A nanobody against arginyl-tRNA synthetase

Our target is arginyl-tRNA synthetase from Xanthomarina gelatinilytica.

Here is the target sequence: MNTTYTERDQEERIDNLVGKKFGFIETLKLKGIGSKRMIINKASYKIESLLNKSQDINYVNIELRPKGVLLRIHATLKTYAWVIPYYQLVVFKSLNTSIHAQGQFIQFKQDNRLRDNKGFFQKMMDQRLLCTTMNHPKL

And here is the nanobody we start from: QVQLVESGGGLVQVGGSLRLSCVVSGSISSNYVMGWYRQAPGKRREMVADIFNADMIDYAGSVKGRFTISRDNAKKTSYLQMNNVKPEDTGVYYCRLAEDDTYWGQGTQVTVSS

Predicted structure:
Amino acid sequence: MNTTYTERDQEERIDNLVGKKFGFIETLKLKGIGSKRMIINKASYKIESLLNKSQDINYVNIELRPKGVLLRIHATLKTYAWVIPYYQLVVFKSLNTSIHAQGQFIQFKQDNRLRDNKGFFQKMMDQRLLCTTMNHPKL
Amino acid sequence: QVQLVESGGGLVQVGGSLRLSCVVSGSISSNYVMGWYRQAPGKRREMVADIFNADMIDYAGSVKGRFTISRDNAKKTSYLQMNNVKPEDTGVYYCRLAEDDTYWGQGTQVTVSS
Repeated sequence: MNTTYTERDQEERIDNLVGKKFGFIETLKLKGIGSKRMIINKASYKIESLLNKSQDINYVNIELRPKGVLLRIHATLKTYAWVIPYYQLVVFKSLNTSIHAQGQFIQFKQDNRLRDNKGFFQKMMDQRLLCTTMNHPKL
Repeated sequence: QVQLVESGGGLVQVGGSLRLSCVVSGSISSNYVMGWYRQAPGKRREMVADIFNADMIDYAGSVKGRFTISRDNAKKTSYLQMNNVKPEDTGVYYCRLAEDDTYWGQGTQVTVSS
């Protein structure tokens, strides 16, 4: 489920899907909950339709939540939120770094911005593992 | 409706090889991820490998260099080539398809014997 604009009703839906925002103490323990902005290199058709075609660069950053992530897509004056529960999240980091969920994907540009987020991606993967273990009681 | 059918499981000696297959039937979009997961008795189901395309593949550290995932989009099939198998590779192997929803196969048993 994706939102194109954050509203109060949408905030409640986001909280139900991925949990409420981390509190101050937990944010300190995580050493922050937001990534630096990255450049979108390639995306699936549905996400591509949200991007500003008159602008050469579209940005994305990732916010951690207890049960998933928000990918915030910055297309000029509009910001979209892609809400992904951890159980739907697939991350590829081999030749190209990309995030896949819900039949959609974003591939990040392989540049300094992506490299600067290496620690954040590890933090995200650690949080996914913790959440998946807790949300899949079948051992 | 979408169905996943695994095949190729069975008994294999330590150091041997085995190839698992998963055929997808039903209507699916073009933006799906295929994967293999496994579960040993008393343990949680763990990721073994995920594949979107030839450039987007991920492996669990414990199988990297020994296992190879591939897919044939025309046949809607994924493969897991298991080489140099170890006793800890014993378990039920599940095919996973991640699209709008997540779909699982019924699983196929792999048993590594000395």

Every structure and every effect we discuss comes from comparing predicted complexes, and none has been measured.

We begin by changing the binder's isoleucine 51 to glycine and aspartate 55 to alanine, both in CDR2, numbering each chain sequentially. This mutant is far less likely to bind, by the model, than the starting design, which remains our baseline. Originally, Ile51 only grazes the target's Phe92, while Asp55 makes a backbone hydrogen bond to the target's Ser94 and rests against Leu95. The mutant cannot be placed reliably, so we have no new contacts to read. Glycine may loosen the support for CDR2, but we cannot separate the two substitutions.

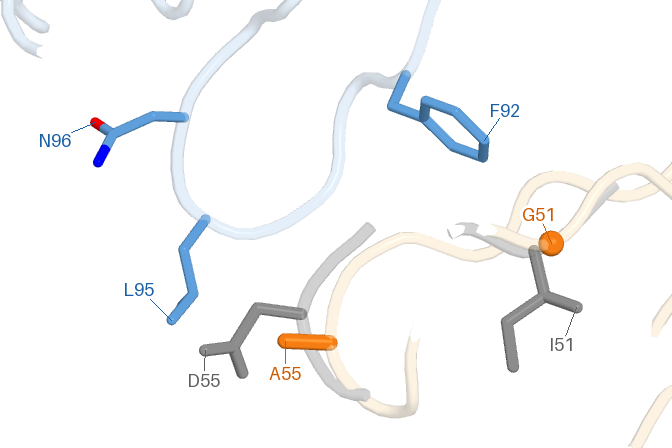
Aspartate 55 to alanine and isoleucine 51 to glycine, with old side chains in gray, new ones in orange, and the target's Phe92, Leu95 and Asn96 in blue. The close-ups each come from a single predicted structure, whose polar contacts are dashed; the text counts only contacts that most of the models share.

Next we take methionine 56 to tyrosine in CDR2, and threonine 102 to isoleucine in CDR3. The pair is predicted to stabilize the complex, and this becomes the baseline. Met56 lay against the target's Phe92 and Gln107. Tyrosine keeps Phe92, reaches Asn96 and Ser98, and hydrogen bonds to Gln107. Meanwhile, where Thr102 hardly met the target's Tyr87, isoleucine settles against both Tyr87 and Gln88. A ring with a polar tip and a larger nonpolar side chain each cover more of the target, and either could account for the gain.

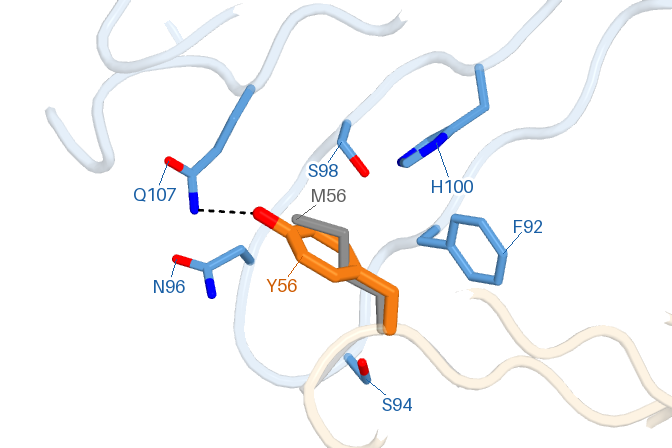
Methionine 56 to tyrosine, beside the target's Phe92, Asn96, Ser98 and Gln107.

Now consider aspartate 100 to serine, in CDR3. It performs about the same in silico, so we keep the baseline. The aspartate only brushes the target's Met1, Asn2, Gln88, Gln102 and Gly103, and serine stays in light touch with Gln88, Gln102 and Gly103. That suggests the charge here contributes little.

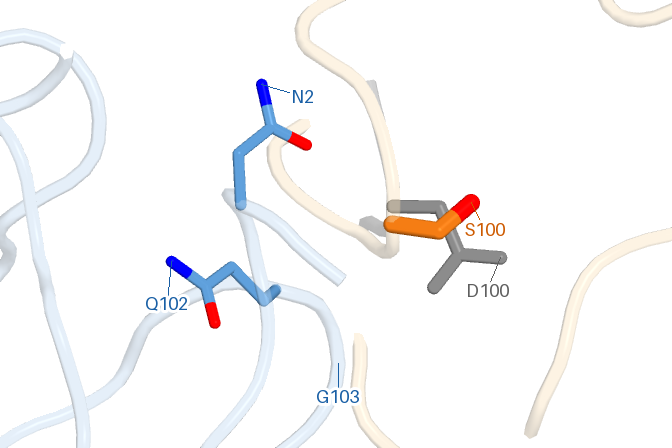
Aspartate 100 to serine, near the target's Asn2, Gln102 and Gly103.

The next mutant combines phenylalanine 52 to histidine and tyrosine 56 to phenylalanine in CDR2 with aspartate 100 to asparagine. It underperforms in silico and is set aside. His52 meets the same target residues as before, Phe92, His100 and Phe105. Phe56 gives up the target's Asn96 and the hydrogen bond to Gln107 while picking up His100 and Phe105, and the binder's Asn100 remains peripheral. Elsewhere, the binder's Asp58 gains a hydrogen bond to the backbone of the target's Lys93, and its Asp50 loses the target's Val90. A more polar ring at 52 may suit this aromatic patch less well, though no mutant tests that alone.

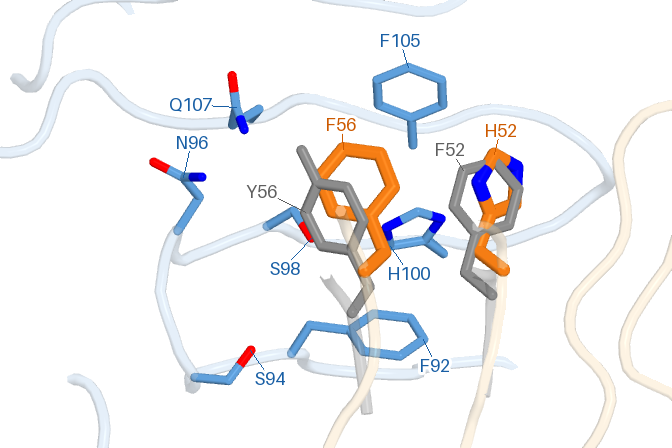
Tyrosine 56 to phenylalanine and phenylalanine 52 to histidine, with the target's Phe92, His100, Phe105 and Gln107.

Moving to CDR1, we change valine 33 to tyrosine. This is computed to be highly unfavorable, and the valine stays. Val33 sits against the target's Val90, Phe92 and His100, all on strands. With tyrosine, the model finds no convincing arrangement of the two proteins. The likely reading is that a compact side chain fits this space and a large ring does not.

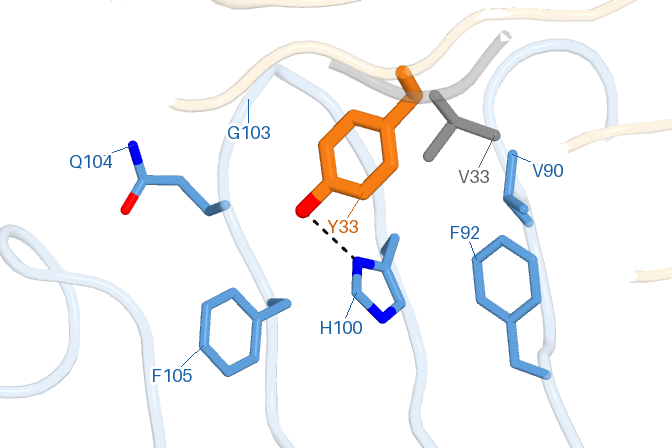
Valine 33 to tyrosine, with the target's Val90, Phe92, His100 and Phe105.

We then change a residue in each loop: asparagine 31 to methionine, tyrosine 56 to aspartate, and glutamate 99 to aspartate. Together they are predicted to destabilize the complex severely, and none is kept. In the baseline, Asn31 hydrogen bonds to the backbone of the target's Gly103, Tyr56 covers the patch around the target's Phe92, and Glu99 pairs its backbone with the target's Gln102 and Gly103. The mutant has no trustworthy placement. Methionine lacks asparagine's amide, and aspartate would bring a charge beside an aromatic ring, so there is more than one plausible cause.

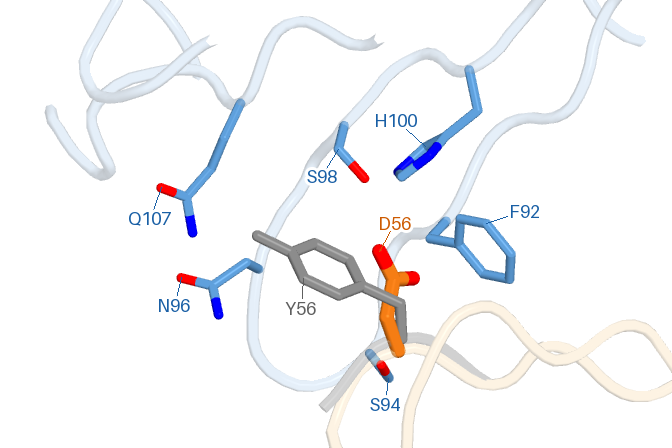
Tyrosine 56 to aspartate, with the mutant laid onto the earlier design's pose near the target's Phe92, Asn96, Ser98 and Gln107.

In CDR3, we now take glutamate 99 to serine. The mutant is more likely to bind, by the model, and we carry it forward as the baseline. Both residues make the same backbone-to-backbone hydrogen bonds with the target's Gln102 and Gly103, so the contacts do not explain the gain. Perhaps this target loop is better approached without a negative charge at 99.

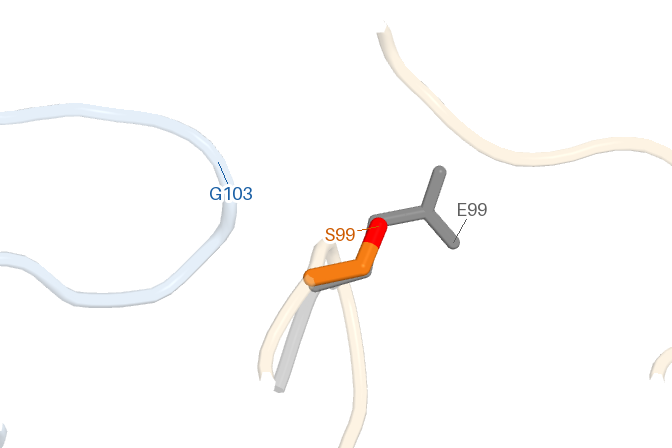
Glutamate 99 to serine, next to the target's Gly103.

To that we add valine 33 to leucine, aspartate 50 to serine in CDR2, and aspartate 100 to threonine. This mutant underperforms by a wide margin in silico, so the baseline holds. Leu33 keeps the target's Phe92 and His100 and adds Val90, while Ser50 keeps Phe92 and loses Val90. Thr100 drifts from the target's Gln102 and Gly103 to the edge of Gln88. The whole binder shifts. Its Tyr56 gains the target's Phe105, but its Arg44, Phe52 and Asp55 come away from the target's Thr133, Phe92 and Leu95, respectively. Changes near the center seem to disturb the fit across the interface.

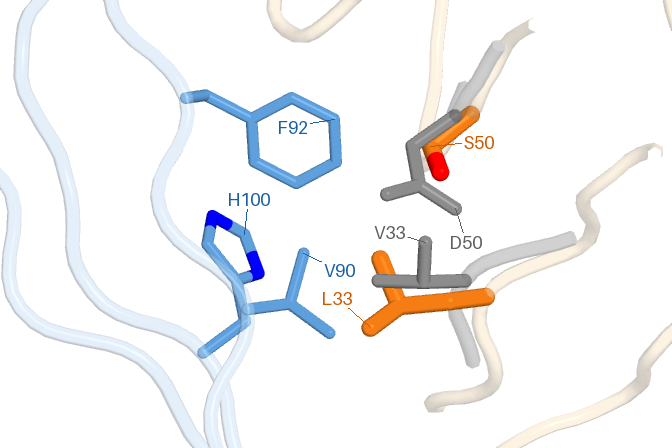
Valine 33 to leucine and aspartate 50 to serine, with the target's Val90, Phe92 and His100.

We return to aspartate 100 to serine, this time with Ser99 beside it. The substitution is computed to be about neutral and is not adopted. Either side chain just skims the target's Gln102 and Gly103, which again suggests a position with little to lose.

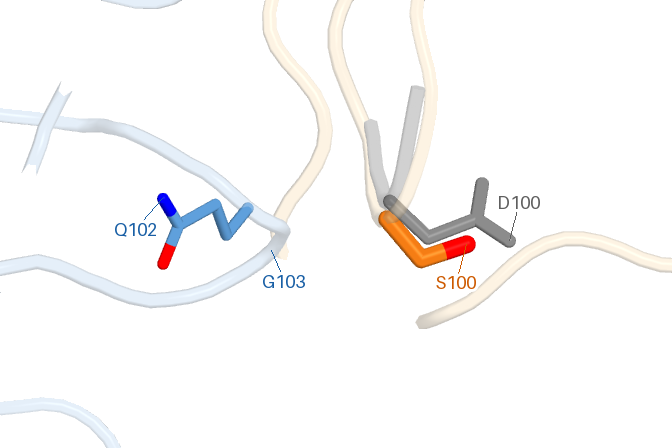
Aspartate 100 to serine, with the target's Gln102 and Gly103.

Next come serine 29 to aspartate, in CDR1, and tyrosine 56 to isoleucine. By the model, this mutant is about as likely to bind as the baseline, which we retain. Ser29 was only just in reach of the target's Gly103, and aspartate has no lasting contact. Ile56 holds on to the target's Phe92 but loses Asn96, Ser98 and Gln107, hydrogen bond included. The binder's Asn31 gains the target's Phe105, and its Asp55 loses Leu95. These contacts do not readily explain a tie. Unless something compensates, covering Phe92 may matter more at 56 than the hydrogen bond does.

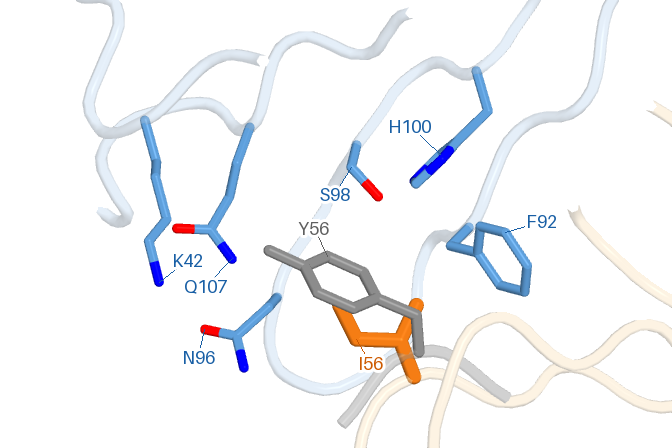
Tyrosine 56 to isoleucine, with the target's Phe92, Asn96, Ser98 and Gln107.

Now we look at aspartate 50 to serine by itself. It is predicted to destabilize the complex greatly, so aspartate stays. Asp50 lies against the target's Val90 and Phe92. The shorter serine reaches only Phe92, and the binder docks differently. This substitution could therefore have been enough to sink the earlier mutant that also carried Leu33, which leaves leucine unjudged. An aspartate beside nonpolar residues may look dispensable, yet its size or charge apparently helps set the orientation.

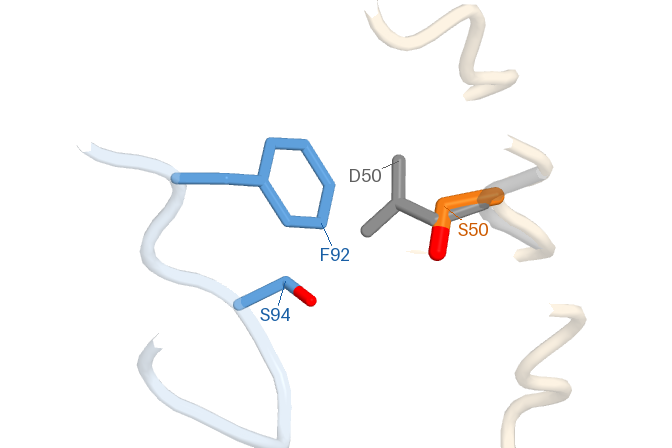
Aspartate 50 to serine, with the old binder laid onto the new pose near the target's Phe92 and Ser94.

Back in CDR3, we change aspartate 100 to glutamate. The predicted stability is essentially unchanged, and so is our baseline. Glutamate carries the same charge on a longer arm, but it still only brushes the target's Gln102 and Gly103, and the extra reach finds no new partner.

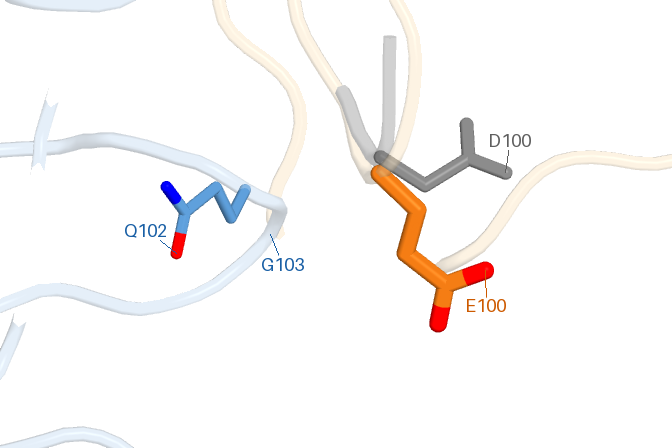
Aspartate 100 to glutamate, near the target's Gln102 and Gly103.

Then we take isoleucine 57 to phenylalanine, in CDR2. It roughly ties with the baseline in silico and is not taken up. The backbone hydrogen bond to the target's Ser94 persists, the ring now leans on that serine, and the binder's Asp55 gains a backbone hydrogen bond to it as well. The added contacts bring no evident benefit, perhaps because position 57 works mainly through its backbone.

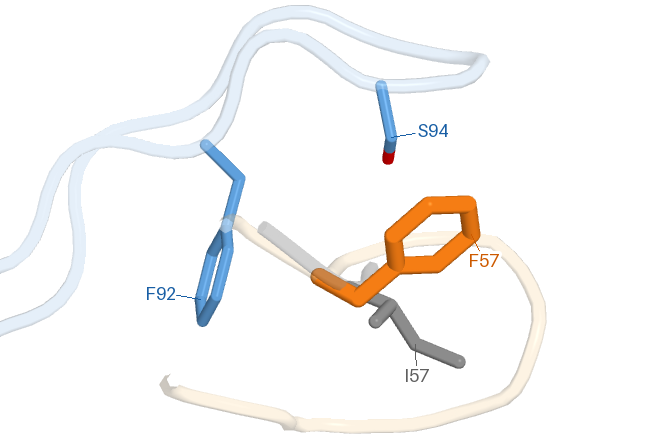
Isoleucine 57 to phenylalanine, with the target's Phe92 and Ser94.

Another mutant spans all three loops, with asparagine 31 to tyrosine, aspartate 55 to threonine, and arginine 96 to phenylalanine. The combination is computed to be strongly unfavorable, and we drop it. In the baseline, Asn31 and Arg96 hydrogen bond to the target's backbone at Gly103 and Tyr87, respectively, and Asp55 rests on the target's Leu95. No dependable complex emerges for the mutant. Replacing polar anchors with bulky rings is a plausible cause, although we cannot apportion the blame.

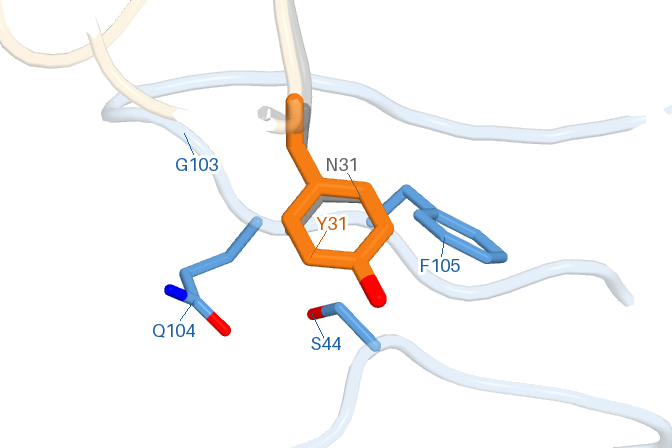
Asparagine 31 to tyrosine, with the mutant laid onto the earlier design's pose near the target's Gly103, Gln104 and Phe105.

We next pair asparagine 31 to glutamine with serine 99 to valine. The result is much less likely to bind, by the model, and the baseline stands. Gln31 still hydrogen bonds to the backbone of the target's Gly103, but it rests on Gln102 instead, and the binder adopts a different orientation. Val99 loses the backbone pairing with the target's Gln102 and Gly103 and ends up loosely near Leu89, Val90 and Arg128. A longer amide at 31 or a branched side chain at 99 could each upset the fit around this target loop.

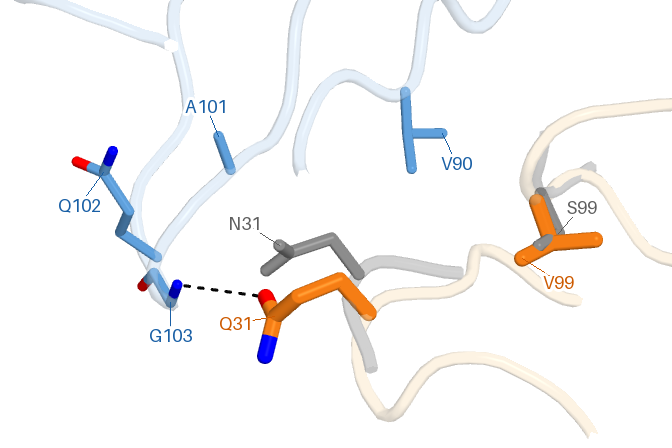
Asparagine 31 to glutamine and serine 99 to valine, with the old binder laid onto the new pose near the target's Val90, Gln102 and Gly103.

Now we combine isoleucine 57 to phenylalanine, serine 99 to lysine, and aspartate 100 to serine. This mutant outperforms the baseline in silico and replaces it. Phe57 keeps the backbone hydrogen bond to the target's Ser94 and lies against Ser94 and Leu95. Lys99 keeps the backbone pairing with the target's Gln102 and trades the bond to Gly103 for packing. Ser100 makes a backbone hydrogen bond to the target's Gln88, where aspartate had only glancing contacts with Gln102 and Gly103.

Elsewhere, the binder's Val33 and Tyr56 gain the target's Val90 and Phe105, respectively, and its Asp58 bonds to the backbone of the target's Lys93. Its Asp55 and Ile102 let go of Leu95 and Gln88. Since Phe57 and Ser100 were each neutral alone, it is tempting to credit the lysine, but it was never tested alone, and the substitutions may act together.

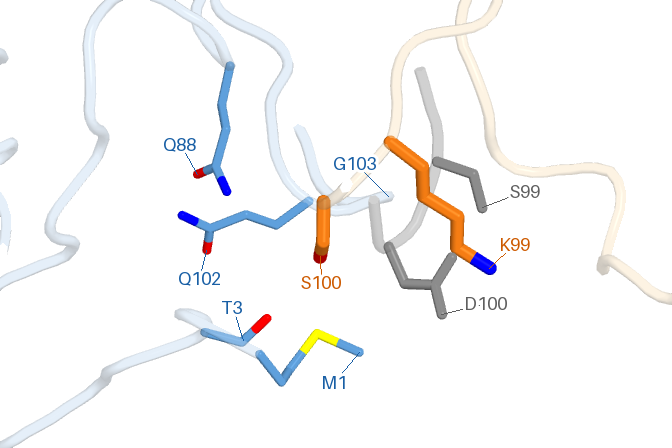
Serine 99 to lysine and aspartate 100 to serine, with the target's Gln88, Gln102 and Gly103.

That mutant is our best design overall. It carries Tyr56, Phe57, Lys99, Ser100 and Ile102, its interface is confidently predicted, and by the model it is far more likely to bind than the starting nanobody.

Here is its sequence: QVQLVESGGGLVQVGGSLRLSCVVSGSISSNYVMGWYRQAPGKRREMVADIFNADYFDYAGSVKGRFTISRDNAKKTSYLQMNNVKPEDTGVYYCRLAKSDIYWGQGTQVTVSS

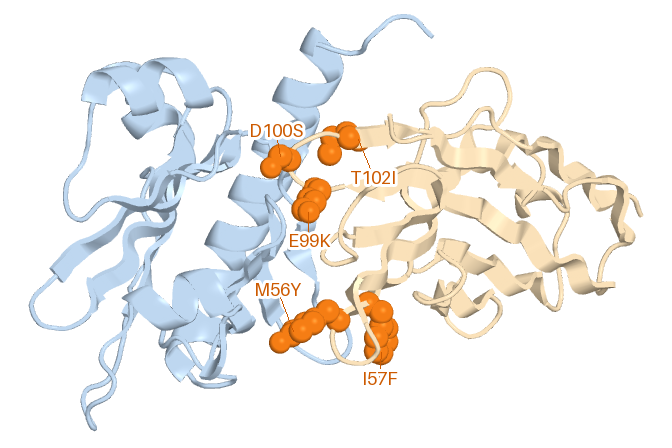
The whole final complex, with the target in pale blue, the binder in pale orange, and side chains that differ from the start as orange spheres.

So what does this target want from a binder? The predictions favor close coverage of its strand surface at Val90, Phe92, His100 and Phe105. On the binder, that means a compact valine at 33, aspartate at 50, probably phenylalanine at 52, and a sizable uncharged side chain at 56, where tyrosine reaches widely and isoleucine appears tolerable.

Around that center, the predictions favor keeping hydrogen bonds from the binder's Asn31 to the target's Gly103, from Arg96 to Tyr87, and from positions 57 and 58 to the loop at Lys93 and Ser94. They also favor backbone pairing between the binder's position 99 and the target's Gln102, with serine or, in combination, lysine in place of glutamate. The binder's Ile102 and framework Arg44 add contacts with the target's Tyr87 and Thr133. There is room for variation on the binder at 57, which accepts isoleucine or phenylalanine, and at 100, which accepts aspartate, glutamate or serine.

The clearest things to avoid, by these predictions, are tyrosine at the binder's position 33 and serine at 50. Replacing its Asn31, Asp55 or Arg96, or introducing glycine at 51, histidine at 52, aspartate at 56 or valine at 99, also calls for caution, although we have seen those substitutions only in combination.